Biochemist: Which surface does this minibinder cover on its target, a DUF3343 domain-containing protein from a Deltaproteobacteria bacterium?

The target sequence is MKEKGKRATERPRLMETCDRLKSVLLLESIHQVIRVEKLLKARGLRIDLIPIPREISSDCGMAVELPLDAETEALRILEENRIPVRDLYVRDSRGTFQQRRP

The starting binder is PLQLVQIILDIIMESDDEREMEALLPLLKGLEREVDREIRRQRREIRRGKGDSRAVAIMLEILEDEKHLIRVMIRFARRRIEYLRRRRRRRSP

Computed backbone of the complex, before any changes:
């Protein structure tokens, strides 16, 4: 039997790579950060609060980080609840932030 | 208060002073205890059936959010302290 757990090294690593990529949502206020955290967690999404990375903004504050594969559902939930997204970034595999359209 | 949150986040993100960061933790824990005391005070007012229960409920929501933010900042500060300690040890001869 192939020991490597069902060929973890042979199967498409794109899905594993996407799971390690992160989306970072900047919101208009800390109040909105808390609101978004509560909303997304209630919907079962895995999210974390992080300090706003200095690479993307000189503002002092918090941002919402989530796996890239949850980004589309998160944005849909925010739109349904009429929560504006100030900025959206993705940290790529090299650790560089790329701005995206929310 | 949001102004205090911004000041504390700025210290956490910018300080390379391990002792400054270690001194920050008891301050944050003190703030958390003060917010907890106020939450308990407000809950007692609800249980006693005081007249303006809507205002108390709004105040509780604000206080719980403030407590949550303080706890997040404590987590950030602990991670920063751990990072600074590991960095110092890697650079020690």

Structural biologist: Its first and third helices cover a hydrophobic patch formed by the target's Ile30, Ile34, Leu49, Ile50, Pro51 and Met62, bordered by charged residues. Every structure and outcome here is a computational prediction, with no assay behind it.

Biochemist: The first trial puts isoleucine in place of the binder's Val72, which rests against target Leu49 and Met62. Is binding preserved?

Structural biologist: No, predicted binding is reduced, so valine stays. Isoleucine keeps target Leu49 but loses Met62, although binder Gln6 gains contact with target Ile30. The site may have little room for a larger side chain.

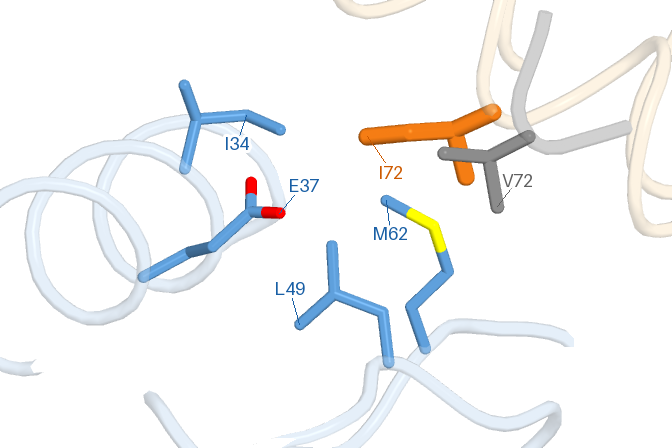
Isoleucine (orange) in place of binder Val72 (gray), with target Ile34, Glu37, Leu49 and Met62 (blue). Dashes in these pictures mark polar contacts in a single prediction; some don't hold up in repeat predictions, and the text doesn't count them.

Biochemist: Next come methionine in place of binder Leu9, which touches target Gly61 and Met62, and tyrosine in place of Leu69, which touches target Ile30, Ile34 and Met62. Is this variant going to bind worse?

Structural biologist: Yes, far worse in the prediction, and both are dropped. No reliable pose emerges, and this trial cannot separate the two mutations.

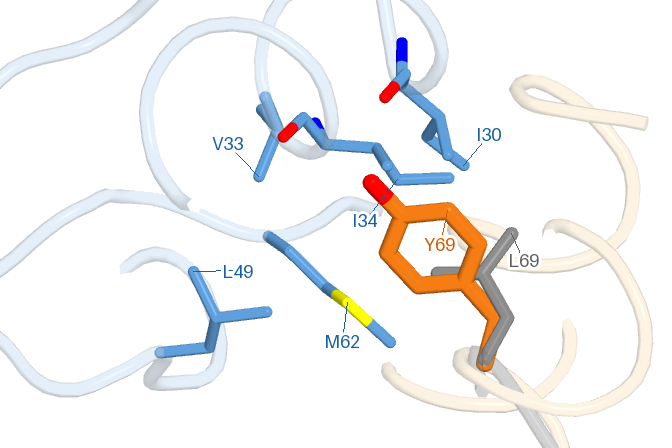
Tyrosine in place of binder Leu69, overlaid on the earlier pose beside target Ile30, Ile34 and Met62.

Biochemist: Binder Gln6 only grazes target Ile30 and Cys60. Does methionine in its place, with threonine in place of Leu9, render the binder less effective?

Structural biologist: No, it is predicted to be more effective, and this becomes the working design. Met6 meets target Cys60 and Thr9 meets target Pro51. Binder Leu2 gains target His31, while binder Glu14 stops packing against target Arg54. Either mutation could be responsible.

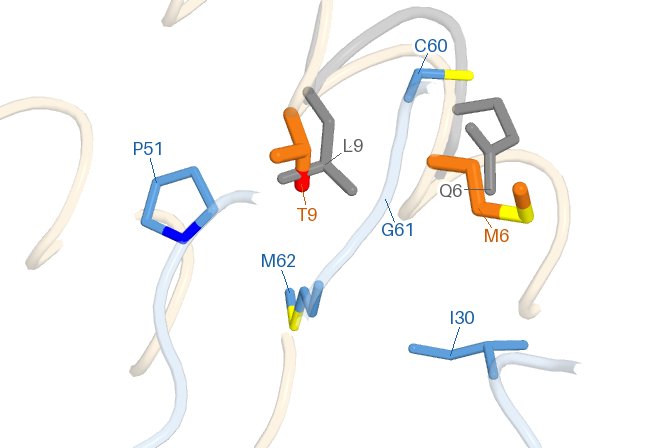
Methionine and threonine in place of binder Gln6 and Leu9, with target Pro51, Cys60 and Met62.

Biochemist: Characterise the outcome of glutamate in place of binder Leu2, which lies against target Ile30 and His31.

Structural biologist: Improved predicted binding, so it is kept. Glutamate still touches target Ile30 and adds a hydrogen bond to its backbone, which probably anchors the start of the first helix.

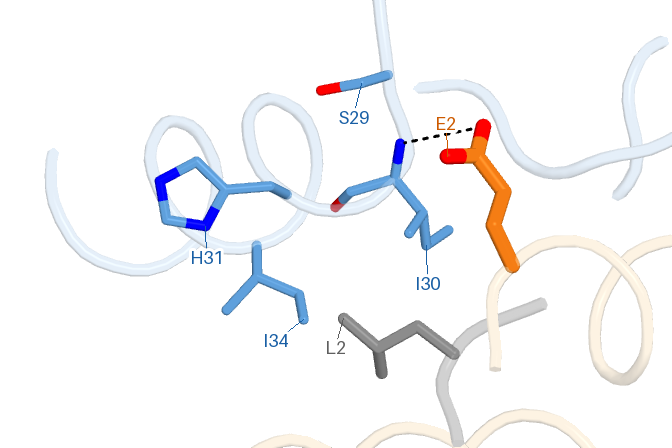
Glutamate in place of binder Leu2, with target Ser29, Ile30 and His31.

Biochemist: Now take tyrosine in place of binder Thr9, leucine in place of Asp10, tyrosine in place of Phe76 and tryptophan in place of Arg79. Thr9 touches target Pro51, and Phe76 covers target Leu49, Ile50, Pro51 and Met62. Asp10 and Arg79 form salt bridges with target Arg54 and Asp48, respectively. What is the expected affinity change?

Structural biologist: A large decrease, and none is kept. The binder can no longer be placed with confidence. Crowding and lost charge pairing are plausible causes, but no single mutation can be blamed.

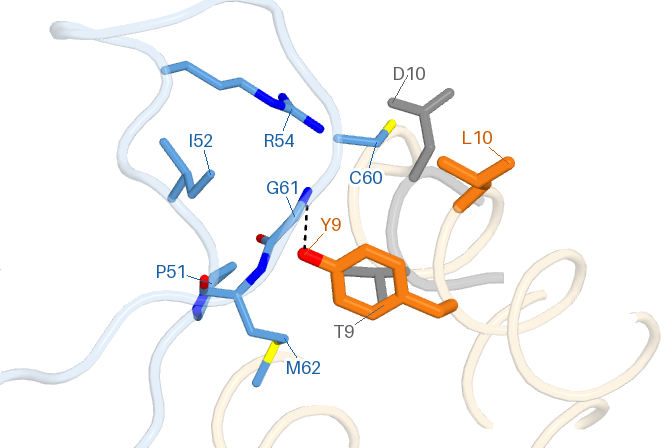
Tyrosine and leucine in place of binder Thr9 and Asp10, with target Pro51, Arg54 and Cys60.

Biochemist: Is binding preserved with glutamate in place of binder Leu69, amid target Ile30, Ile34 and Met62?

Structural biologist: No, modelled binding is greatly reduced, so leucine stays. There is no trustworthy pose to inspect, but burying a charge among those hydrophobic side chains is likely costly.

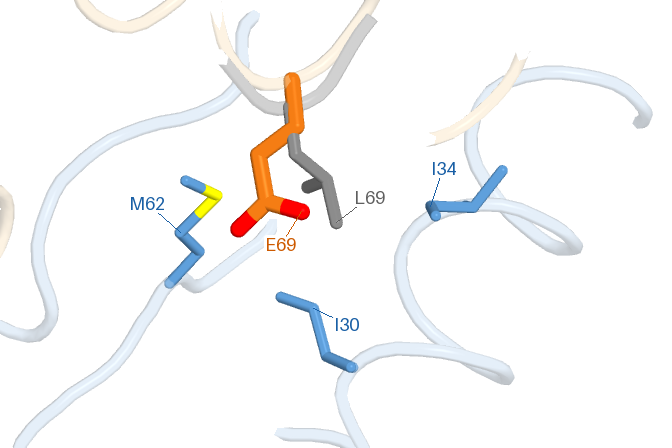
Glutamate in place of binder Leu69, overlaid on the earlier pose beside target Ile30, Ile34 and Met62.

Biochemist: Binder Asp10 pairs with target Arg54 and touches Cys60. With glycine in its place, is the variant going to bind worse?

Structural biologist: No, it is predicted to bind better, and glycine joins the working design. It gives up the salt bridge and only brushes target Cys60, while binder Glu2 gains target Ser29. The helix may settle differently, but the contacts don't clearly explain the gain.

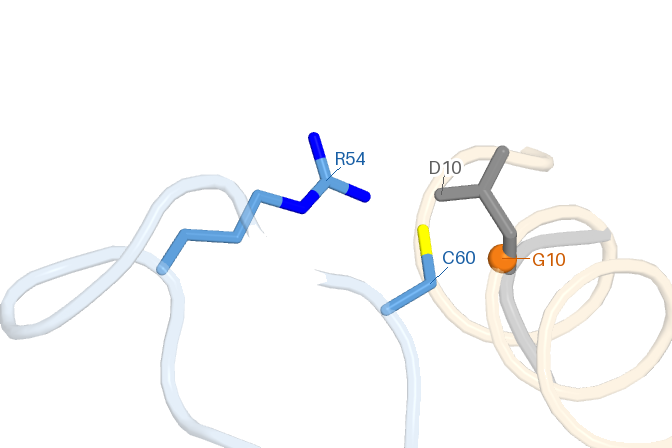
Glycine in place of binder Asp10, with target Arg54 and Cys60.

Biochemist: Binder Thr9 now hydrogen-bonds to the backbone of target Gly61 and touches Met62. Binder Met13 touches target Pro51 and makes a backbone hydrogen bond with Arg54. Does valine in place of each render the binder less effective?

Structural biologist: No, about equally effective as modelled, so neither is adopted. Both valines touch target Pro51, and Val9 also meets target Gly61. That packing may offset losing the hydrogen bonds and binder Val5's contact with target Met62.

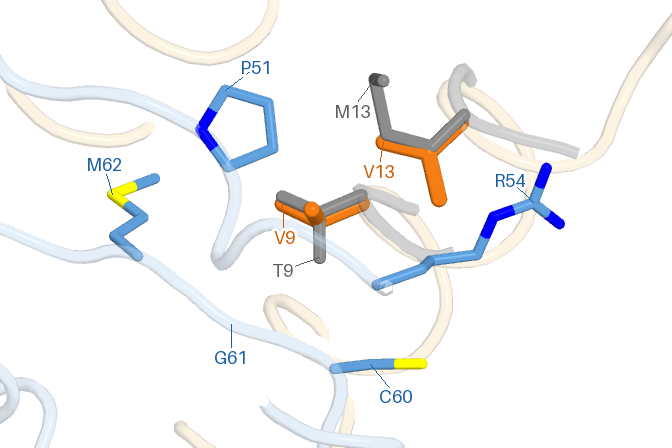
Valines in place of binder Thr9 and Met13, with target Pro51, Arg54 and Gly61.

Biochemist: Characterise the outcome of alanine in place of binder Glu66, a third-helix residue with no consistent target contact.

Structural biologist: Impaired predicted binding, so glutamate stays. Alanine makes no lasting contact either, and binder Val5 loses target Met62. The effect seems indirect, and its cause is unclear.

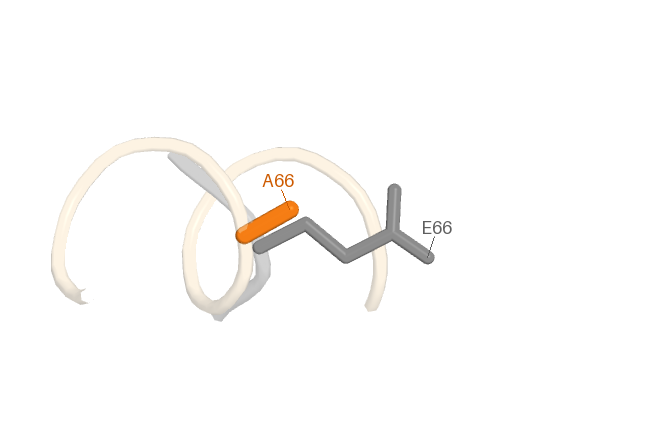
Alanine in place of binder Glu66, with no target residue nearby.

Biochemist: Binder Arg86, further along that helix, also lacks a stable target contact. What is the expected affinity change with alanine in its place?

Structural biologist: None to speak of, and the working design stands. Alanine likewise stays off the target, so the position probably contributes little.

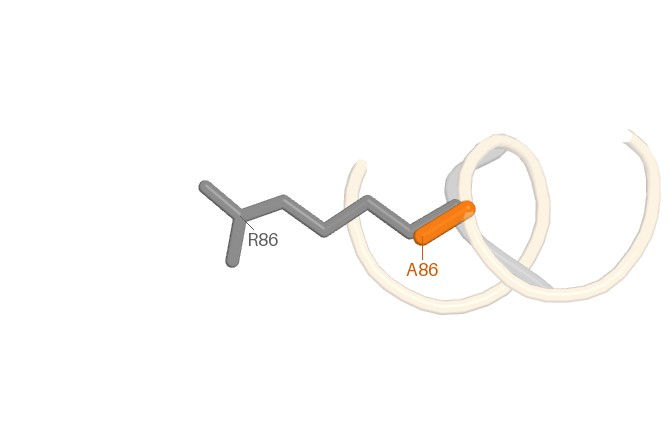
Alanine in place of binder Arg86, with no target residue nearby.

Biochemist: Is binding preserved with tyrosine in place of binder Leu69 as the only mutation, against target Ile30, Ile34 and Met62?

Structural biologist: No, computed binding falls sharply, and leucine stays. Of those three, tyrosine keeps only Ile34. Binder Glu2 loses target Ser29 and its hydrogen bond to target Ile30, and binder Asp65 loses target Ile34. The bulky ring probably disturbs how both helices sit.

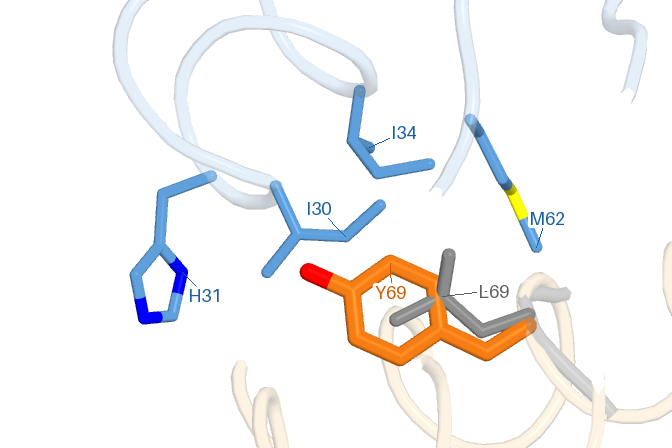
Tyrosine in place of binder Leu69, with target Ile30, His31, Ile34 and Met62.

Biochemist: With lysine in place of binder Met6, which leans on target Cys60, is the variant going to bind worse?

Structural biologist: No, about equally by prediction, so the working design is unchanged. Lysine also reaches target Cys60, its long carbon chain presumably standing in for methionine's.

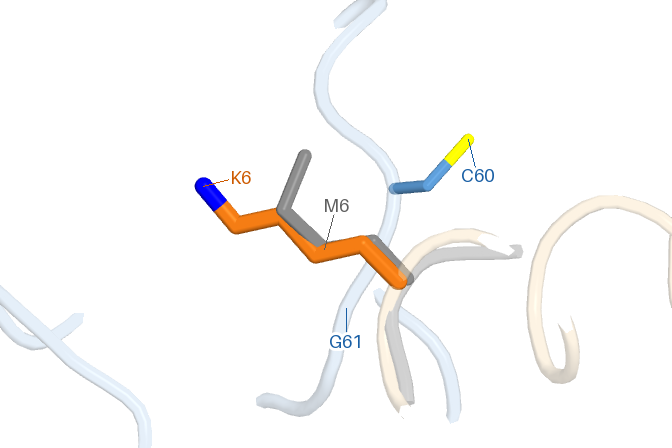
Lysine in place of binder Met6, with target Cys60 and Gly61.

Biochemist: That same mutation now comes with valine in place of binder Met13, beside target Pro51 and Arg54. Away from the interface, the binder also gets valine in place of Pro26, in the second helix, and asparagine in place of Ser92, in a loop. Do these render it less effective?

Structural biologist: No, more effective in the prediction, and all four enter the working design. Lys6 keeps target Cys60, and Val13 nestles against target Pro51 and Arg54. Removing a proline might steady the second helix, but no trial isolates the source of the gain.

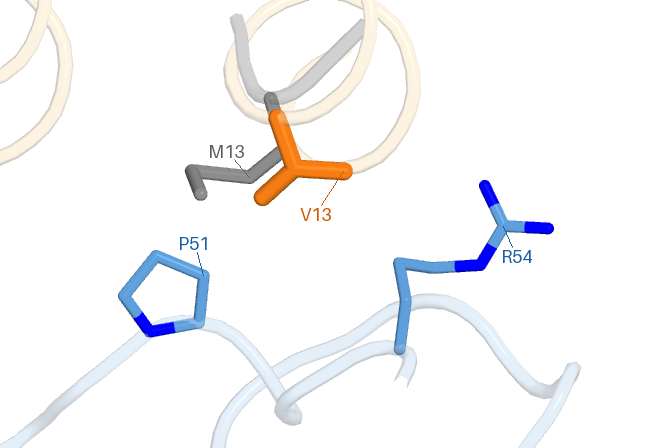
Valine in place of binder Met13, with target Pro51 and Arg54.

Biochemist: Characterise the outcome of glutamine in place of binder Glu14, which forms a salt bridge with target Arg54.

Structural biologist: Essentially unchanged predicted binding, so glutamate stays. Glutamine still lies against target Arg54, suggesting that the charge pair adds little.

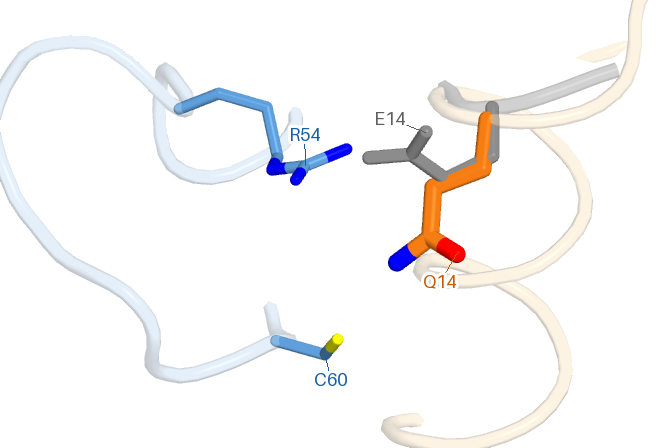
Glutamine in place of binder Glu14, with target Arg54 and Cys60.

Biochemist: Binder Val72 touches target Leu49 and shares target Met62 with its neighbour Met73. What is the expected affinity change with tyrosine in place of Val72 and phenylalanine in place of Met73?

Structural biologist: A decrease, so both are discarded. The rings keep those contacts, and Tyr72 adds a hydrogen bond to target Glu37. However, binder Thr9 loses target Met62, and binder Arg79 loses its salt bridge to target Asp48. The added bulk may displace other contacts.

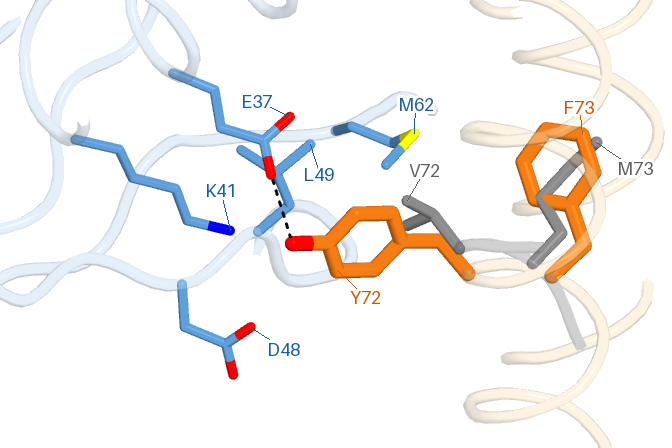
Tyrosine and phenylalanine in place of binder Val72 and Met73, with target Glu37, Leu49 and Met62.

Biochemist: Binder His68 both hydrogen-bonds to target Glu37 and rests against it. Is binding preserved with asparagine in its place?

Structural biologist: No, predicted binding is reduced, and histidine stays. Asparagine keeps the hydrogen bond without the packing. Binder Lys6 gains target Ile30, but binder Val5 and Thr9 lose target Met62 and Gly61, respectively. The ring's shape probably matters too.

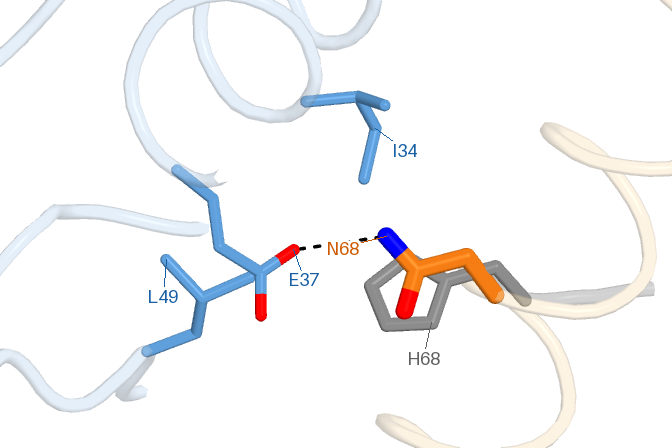
Asparagine in place of binder His68, with target Ile34, Glu37 and Leu49.

Biochemist: Which design is best overall?

Structural biologist: The working design, whose new residues are Glu2, Lys6, Thr9, Gly10, Val13, Val26 and Asn92. It is predicted to bind far better than the start, with a confidently modelled interface.

Its sequence is PEQLVKIITGIIVESDDEREMEALLVLLKGLEREVDREIRRQRREIRRGKGDSRAVAIMLEILEDEKHLIRVMIRFARRRIEYLRRRRRRRNP

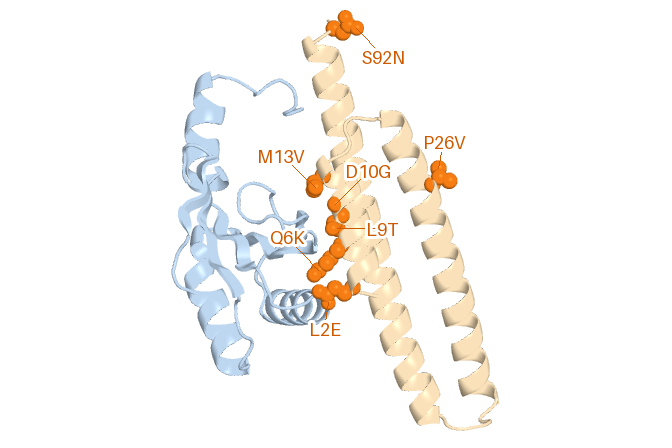
The final complex, with the target pale blue, the binder pale orange and the mutated side chains as orange spheres.

Biochemist: What does this target want from a binder?

Structural biologist: The predictions favor a hydrophobic face on the binder's third helix, with Leu69, a compact Val72, Met73 and Phe76 around target Met62, though the last two are never varied alone. At the rim, they favor binder His68 against target Glu37. The best design also pairs binder Asp65 with target Lys38, and binder Arg75 and Arg79 with target Asp48.

On the binder's first helix, they favor glutamate at position 2, bonding to the target's backbone, and glycine over aspartate at 10. Position 6 accepts methionine or lysine, and 14 accepts glutamate or glutamine. They disfavor a negative charge or a bulky ring at 69, extra bulk around 72, and alanine in place of Glu66, even though that binder residue makes no consistent contact with the target.